Designing a helical minibinder against a Methanosphaera DUF5655 protein

A surface that mixes hydrocarbon with charge poses a chemical problem: a partner must cover the nonpolar groups without stripping water from polar ones and leaving them unpaired. The site considered here, on a DUF5655 domain-containing protein from Methanosphaera, presented such a mixture across its helical and loop segments.

Target sequence: MTYGDKSIVEIIGDDEYPLCEMFNKLISRIDSKTSNVVKQINDDEIIYSNRNMEFAKIIPEEDHVKVIVEVPYDRIIDLSGRCSVEKFAGYNETDLVSFNITNQMDMQYAVSMYDQAYTYVKRLKL

Starting binder, 65 residues: NEEEEKEEEREYKLDMLIISFEAVQLVINMISETKPGSPEYKELMKLLKIAIRLFRKHLKAYLAQ

This is the structural model for those sequences.
């Protein structure tokens, strides 16, 4: 559920969303890294995919920006242990691994999780 | 087949080496944004030690093949 039940497009320009600057900066950093990645903006989430395989999502929620990556949890390094894991809930026997960011330092961690999920998905054979 | 399985294992070990190296880089970058001596700085220094040990483990595993 997005901030105020607003669309992504509305939230991007919403000065009243306390995390707006962080949300936009996160998108900018992720977008600058993506080669061979398709970005989709739906009403309630931003989706990143490689070769039609969704591997990351960003959702601007009330108290945090949620990042979800689709990767087997044993294929990533979650040093701080802050990720929530739904086993086998992702595509092709991957896990749904989520991390909520509320500040600028968390953003670096989220970008790391994105990079790790991309490392996995780019090697998959279709 | 056995050759495909060996190549997949080598790729897995390489991926884990790369992401463990990047984990060290991440913690270093996070430390750079803290005030030295703060509780946050001290916790990140502990994570740095863990990240380095993990990197060394994956490096050893990669080099052993």
């Amino acid at each position: 559920m997005t901030y105020g039940d607003k669309s992504i497009v509305e939230i991007i320009g919403d000065d009243e969303y306390p995390l707006c600057e962080m949300f936009n900066k996160l998108i900018s950093r992720i977008d600058s890294k993506t080669s061979n990645v398709v970005k989709q903006i739906n009403d309630d989430e931003i989706i990143y995919s490689n070769r039609n395989m969704e591997f990351a999502k960003i959702i601007p929620e009330e108290d945090h920006v949620k990042v979800i990556v689709e990767v087997p949890y044993d294929r990533i390094i979650d040093l701080s242990g802050r990720c929530s894991v739904e086993k086998f809930a992702g595509y092709n026997e991957t896990d749904l691994v989520s991390f909520n960011i509320t500040n600028q330092m968390d953003m670096q961690y989220a970008v790391s999780m994105y990079d790790q999920a991309y490392t996995y998905v780019k090697r998959l054979k279709l | 087949n056995e050759e495909e399985e060996k190549e997949e294992e080598r790729e897995y070990k390489l991926d884990m080496l790369i992401i463990s190296f990047e984990a060290v880089q991440l913690v270093i970058n996070m430390i750079s944004e803290t005030k030295p001596g703060s509780p946050e700085y001290k916790e990140l220094m502990k994570l740095l030690k863990i990240a380095i040990r993990l990197f060394r483990k994956h490096l050893k595993a990669y080099l052993a093949q």

All structures and binding effects described here were computed, and none was measured.

The binder's first helix made most of the starting contacts, spanning the target's helical face from Met105 to Arg123 and touching its loop at Arg75 and Ile77. The second helix met target Leu79, Ser80 and Met105. Each variant was made from, and compared with, the best design so far, called the current lead.

1. The first variant mutated leucine 26 to arginine, asparagine 29 to glycine and leucine 54 to asparagine. The predicted effect on binding was strongly negative. Leu26 had rested against target Gln108 and Tyr109, while Asn29 and Leu54 had grazed target Gln108 and Ile77, respectively. The variant could not be placed reliably. Lost nonpolar surface or a helix loosened by glycine may have contributed, but the effects were inseparable.

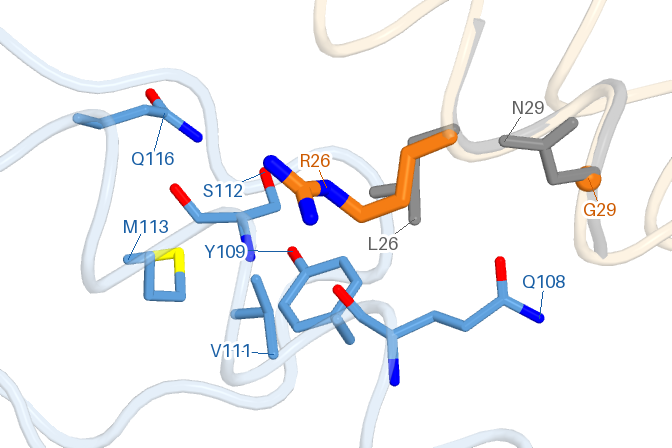
Leucine 26 to arginine and asparagine 29 to glycine, overlaid on the earlier pose near target Gln108, Tyr109 and Ser112, with old side chains gray, new ones orange and target residues blue. These views use one predicted model apiece and draw its polar contacts as dashes; only those that persist from model to model count as bonds in the text.

2. The verdict on serine 20 to alanine was reduced predicted binding. Both side chains only brushed target Ile77, and elsewhere binder Leu47 lost contact with target Ser80. These small differences offered no clear explanation.

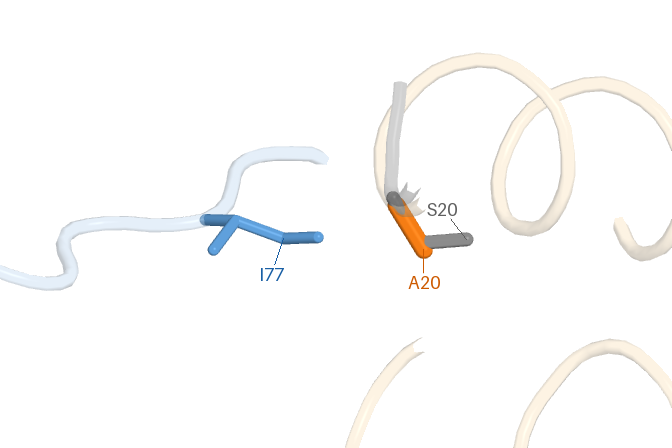
Serine 20 to alanine, beside target Ile77.

3. Leucine 54 to glutamate was assessed as a predicted loss. Leu54 had lain at the edge of target Ile77, and with glutamate no dependable binding arrangement emerged. A carboxylate was probably a poor neighbor for that hydrocarbon side chain.

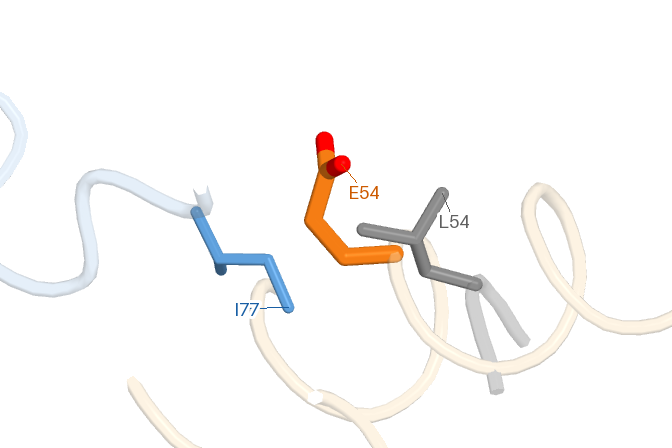
Leucine 54 to glutamate, beside target Ile77.

4. The computed effect of glutamate 33 to glutamine on binding was positive, and this variant became the current lead. Both residues hydrogen-bonded to target Gln108, but a neutral amide may have done so at a lower cost in shed water. Binder Ala23 and Met30 gained contacts with target Leu79 and Tyr109, respectively, while binder Leu47 and Ala51 released target Ser80 and Leu79.

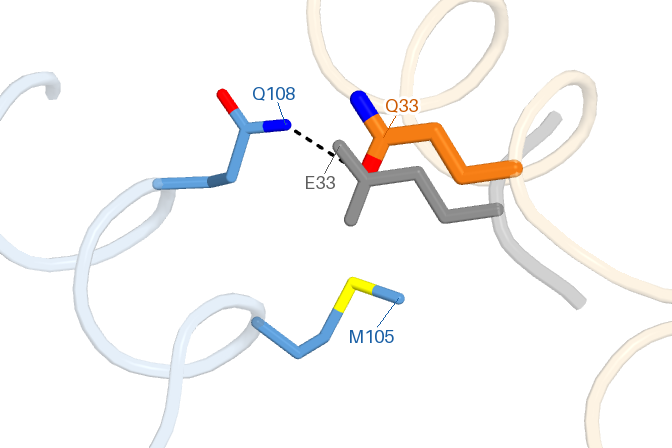
Glutamate 33 to glutamine, with target Met105 and Gln108.

5. For methionine 45 to lysine, the predicted verdict was essentially unchanged binding, and the current lead stood. Neither residue at this second-helix position engaged the target persistently.

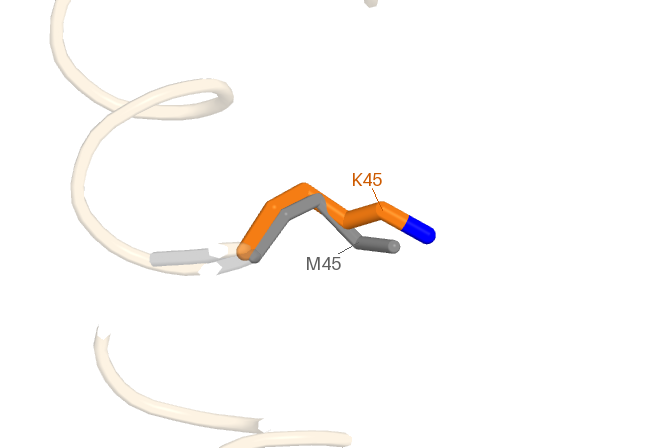
Methionine 45 to lysine, with no target residue near enough to be drawn.

6. Asparagine 29 to aspartate registered a large computed loss. The light touch on target Gln108 disappeared, as did the contacts of binder Ala23 with target Leu79 and binder Met30 with target Tyr109, although binder Ala51 returned to Leu79. Since the side chain hardly changed shape, its new negative charge was the likelier cause.

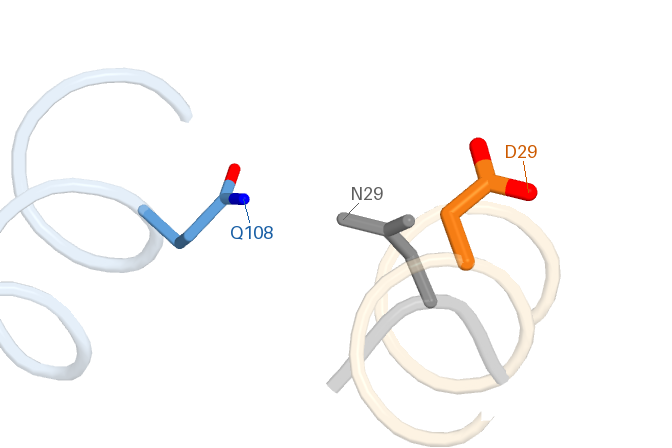
Asparagine 29 to aspartate, near target Gln108.

7. The modelled effect of alanine 23 to glutamate on binding was strongly negative. Ala23 had sat against target Leu79, whereas Glu23 met target Ile77 and hydrogen-bonded to target Ser112. The binder shifted: its Asp15 exchanged a salt bridge with target Arg123 for one with Lys122, and its Tyr12 moved from target Arg75 to Arg123. The new hydrogen bond apparently could not repay the cost of placing a charge beside nonpolar loop residues.

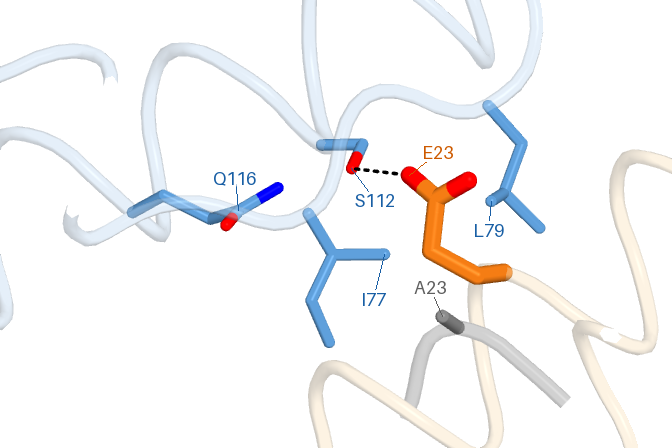
Alanine 23 to glutamate, among target Ile77, Leu79, Ser112 and Gln116.

8. This variant combined asparagine 1 to serine, isoleucine 19 to alanine and glutamine 65 to serine. The verdict was reduced predicted binding. Ile19 had fitted against target Gln116 and Thr119, but Ala19 scarcely reached target Ile77 and Gln116, although binder Met16 gained contact with Ile77. Neither terminus held the target before or after, so lost bulk at position 19 was a plausible but unisolated cause.

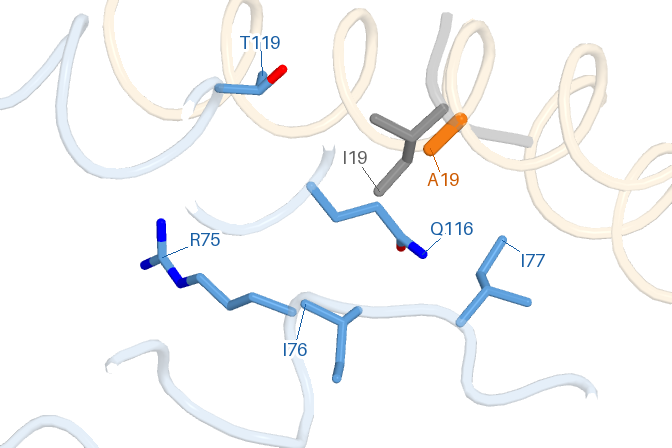
Isoleucine 19 to alanine, near target Ile77, Gln116 and Thr119.

9. Aspartate 15 to arginine, together with methionine 30 to lysine, was assessed as a large predicted loss. Asp15 had touched target Thr119 and formed a salt bridge with Arg123, while Met30 had covered target Met105 and Tyr109. The variant had no well-defined position on the target. Either repulsion between arginines or a charge on a nonpolar patch could have been responsible.

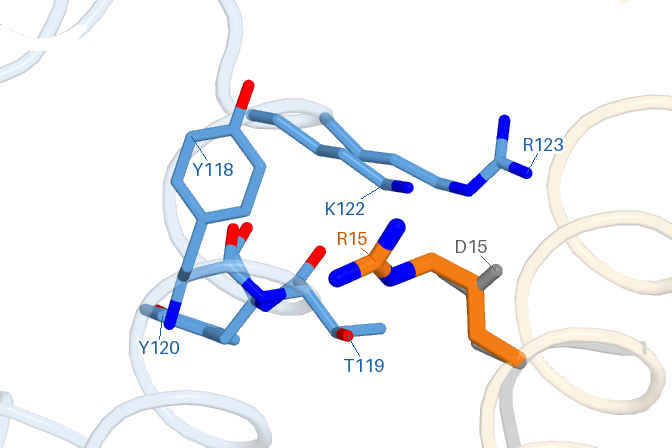
Aspartate 15 to arginine, overlaid on the earlier pose near target Thr119, Lys122 and Arg123.

10. The predicted effect of isoleucine 19 to threonine on binding was negative. Thr19 kept contact with target Gln116 but touched target Ile77 in place of Thr119. Threonine shares isoleucine's branching while being smaller and more polar, so this result, like the alanine variant, suggested a need for hydrocarbon bulk.

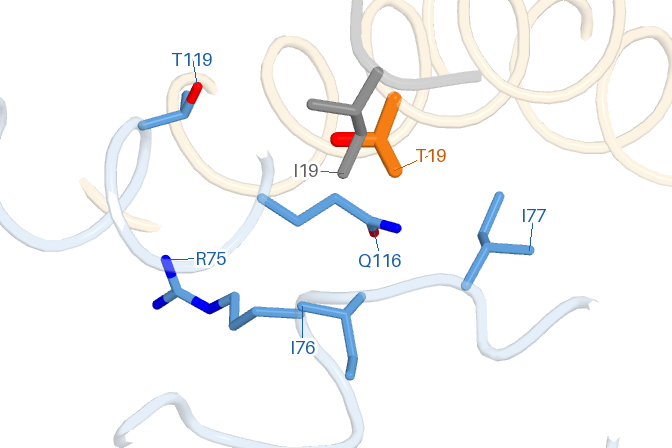
Isoleucine 19 to threonine, near target Ile77, Gln116 and Thr119.

11. The computed verdict on leucine 54 to isoleucine was essentially unchanged binding, and leucine was retained. In the current lead Leu54 leaned on target Ile77, and its isomer did likewise. Given the glutamate result, nonpolar character seemed more important here than exact shape.

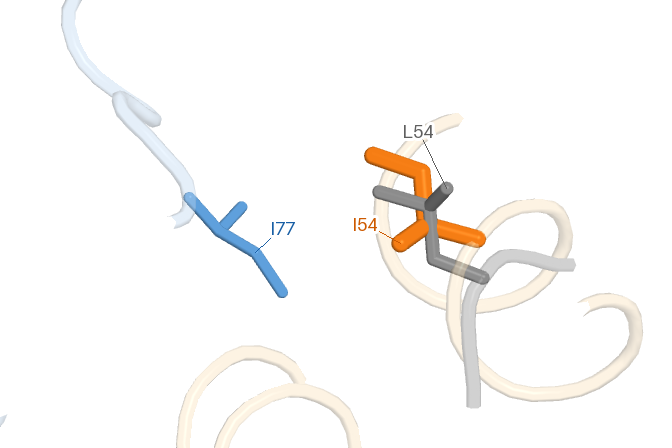
Leucine 54 to isoleucine, beside target Ile77.

12. Glutamate 40 to aspartate was predicted to be about neutral and was not adopted. Glu40 had only skimmed target Met105, and the shorter aspartate made no lasting contact. That marginal touch had apparently contributed little.

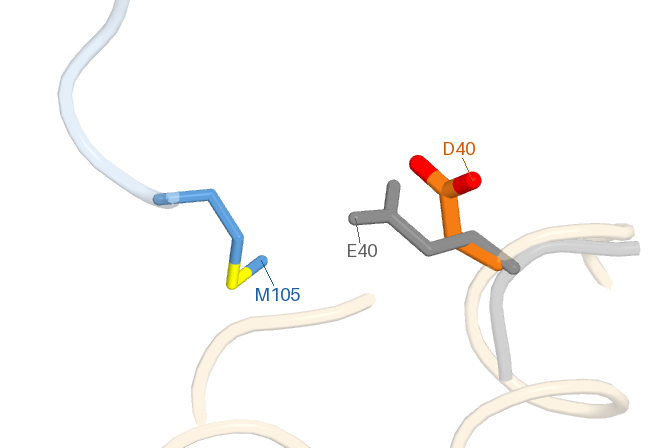
Glutamate 40 to aspartate, near target Met105.

13. This variant mutated alanine 23 to asparagine, leucine 26 to methionine and isoleucine 28 to lysine. The predicted effect on binding was positive, and all three entered the current lead. Asn23 kept contact with target Leu79 and hydrogen-bonded to Ser112, reaching the same partner as glutamate had, but without a charge. Leu26 had by then contacted only target Gln108, whereas the flexible Met26 also reached Tyr109 and Ser112. Position 28 stayed off the interface, and binder Met16 gained target Ile77. Both the hydrogen bond and the broader packing may have helped, but neither was tested alone.

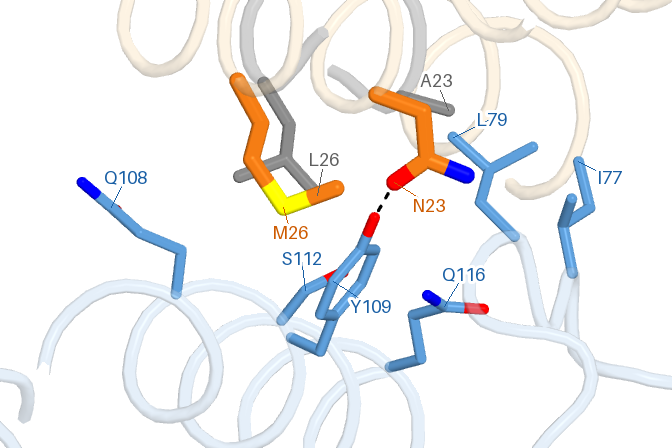
Leucine 26 to methionine and alanine 23 to asparagine, with target Leu79, Gln108, Tyr109 and Ser112.

14. The verdict on methionine 16 to glutamate was greatly reduced predicted binding. Met16 had lain across target Arg75 and Ile77, and the variant yielded no trustworthy placement. Although glutamate can pair with arginine, this position probably depended on nonpolar contact with the isoleucine and the arginine's hydrocarbon stem.

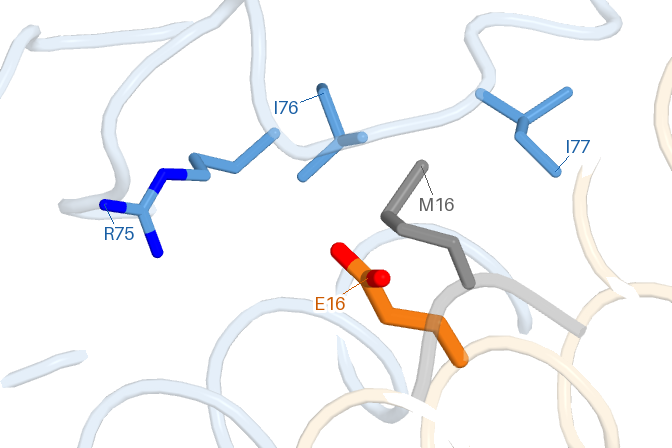
Methionine 16 to glutamate, with target Arg75, Ile76 and Ile77.

15. Glutamate 8 to lysine was computed to be about neutral, and glutamate stayed. Glu8 had made glancing contact with target Lys125, while Lys8 found no regular partner. Tolerance of a charge reversal suggested that this peripheral position mattered little in that lead.

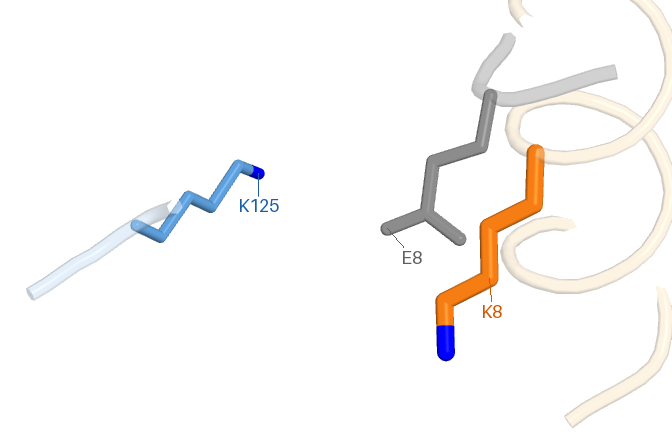
Glutamate 8 to lysine, near target Lys125.

16. Serine 20 to alanine was tried again. Its predicted effect on binding was positive, and the variant became the current lead. Contact with target Ile77 remained marginal, but the surroundings rearranged. Binder Glu8 formed a salt bridge with target Arg123, and binder Tyr12 gained target Thr119 and Tyr120. Binder Asp15, Met16 and Ile19 lost packing against target Arg123, Arg75 and Ile77, respectively. Alanine's preference for helices could not alone explain opposite outcomes here and in variant 2, so its value apparently depended on the intervening mutations.

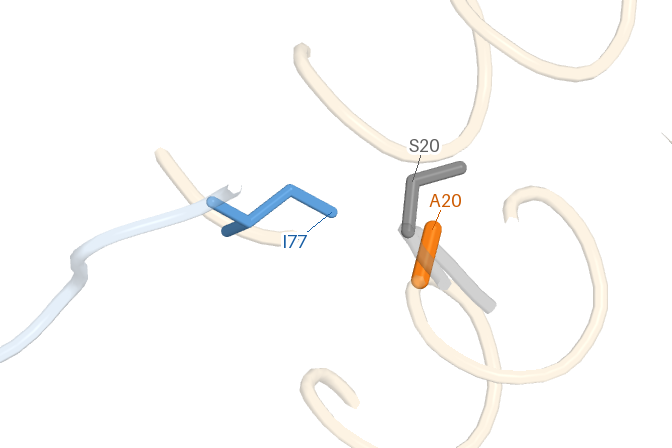
Serine 20 to alanine, beside target Ile77.

17. The verdict on glutamate 11 to isoleucine with leucine 14 to tyrosine was improved predicted binding, and both were carried forward. Position 11 traded a salt bridge with target Arg123 for packing against it, and Tyr14 grazed the same arginine, where Leu14 had made no stable contact. Binder Glu8 moved its salt bridge to target Lys125, binder Met16 and Ile19 recovered target Arg75 and Ile77, and binder Tyr12 left target Thr119 and Tyr120. Arg123, still paired with binder Asp15, may have been better served by nonpolar cover than by additional acids, though neither mutation could be credited separately.

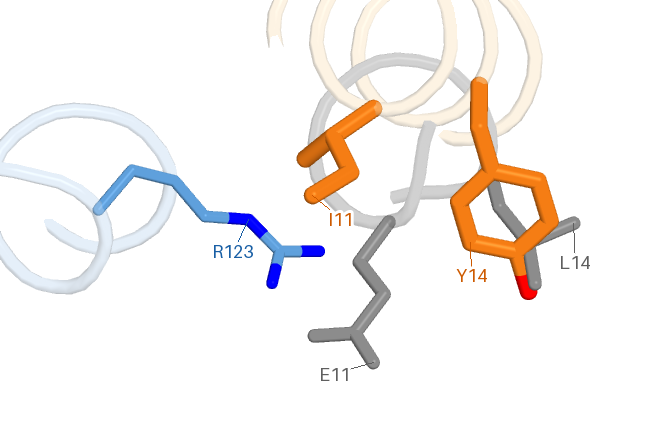
Glutamate 11 to isoleucine and leucine 14 to tyrosine, beside target Arg123.

18. Aspartate 15 to tyrosine registered a large predicted loss. Tyr15 still touched target Thr119 but could not form the salt bridge with Arg123. Binder Ile11, Met16 and Ile19 lost target Arg123, Arg75 and Ile77, respectively. A new bridge from binder Glu9 to Arg123, and renewed packing of binder Tyr12 against target Thr119 and Tyr120, did not compensate, suggesting that the location of the ion pair mattered.

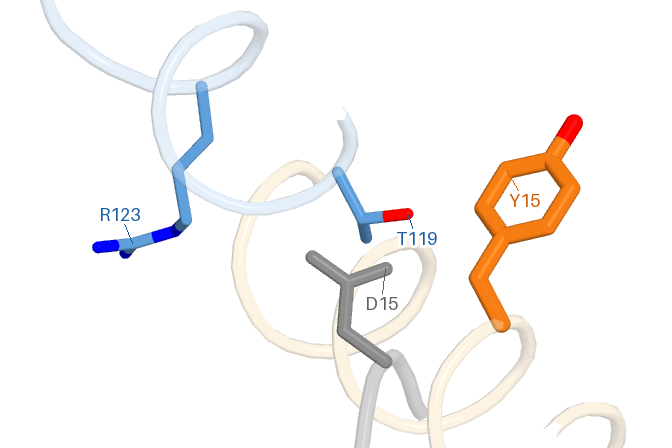
Aspartate 15 to tyrosine, with target Thr119 and Arg123.

The best design overall was variant 17, which differed from the start in carrying Ile11, Tyr14, Ala20, Asn23, Met26, Lys28 and Gln33. It was predicted to bind far better than the starting design, and its interface was modelled with confidence.

Final binder: NEEEEKEEERIYKYDMLIIAFENVQMVKNMISQTKPGSPEYKELMKLLKIAIRLFRKHLKAYLAQ

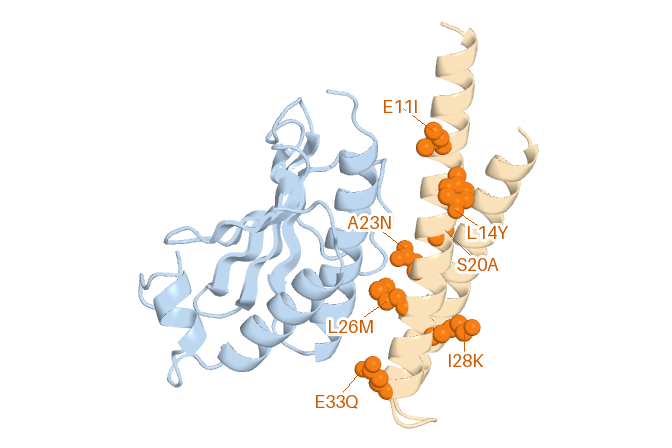
The whole final complex, with the target pale blue, the binder pale orange and side chains that differ from the start as orange spheres.

For this target, the predictions favored a helix that combined nonpolar packing with a well-placed acid. Binder Asp15 paired with target Arg123, with Ile11 alongside, while the outlying bridge from binder Glu8 to target Lys125 was of uncertain value. Binder Tyr12, Met16 and Ile19 covered the stretch formed by target Arg75, Ile77 and Gln116, and positions 16 and 19 appeared to need sizeable hydrophobic side chains. Binder Met26 and Met30 together covered target Met105, Gln108 and Tyr109. The second helix supplied Leu47 against target Leu79 and Tyr109, and accepted leucine or isoleucine at position 54. Near target Ser112 and Gln108, neutral amides were favored at binder positions 23, 29 and 33.

The predictions disfavored acids at binder positions 16, 23, 29 and 54, smaller side chains at position 19, and the replacements tried for Asp15. They favored alanine at position 20 only in the later background, so a mutation rejected once could merit another test after the interface had changed.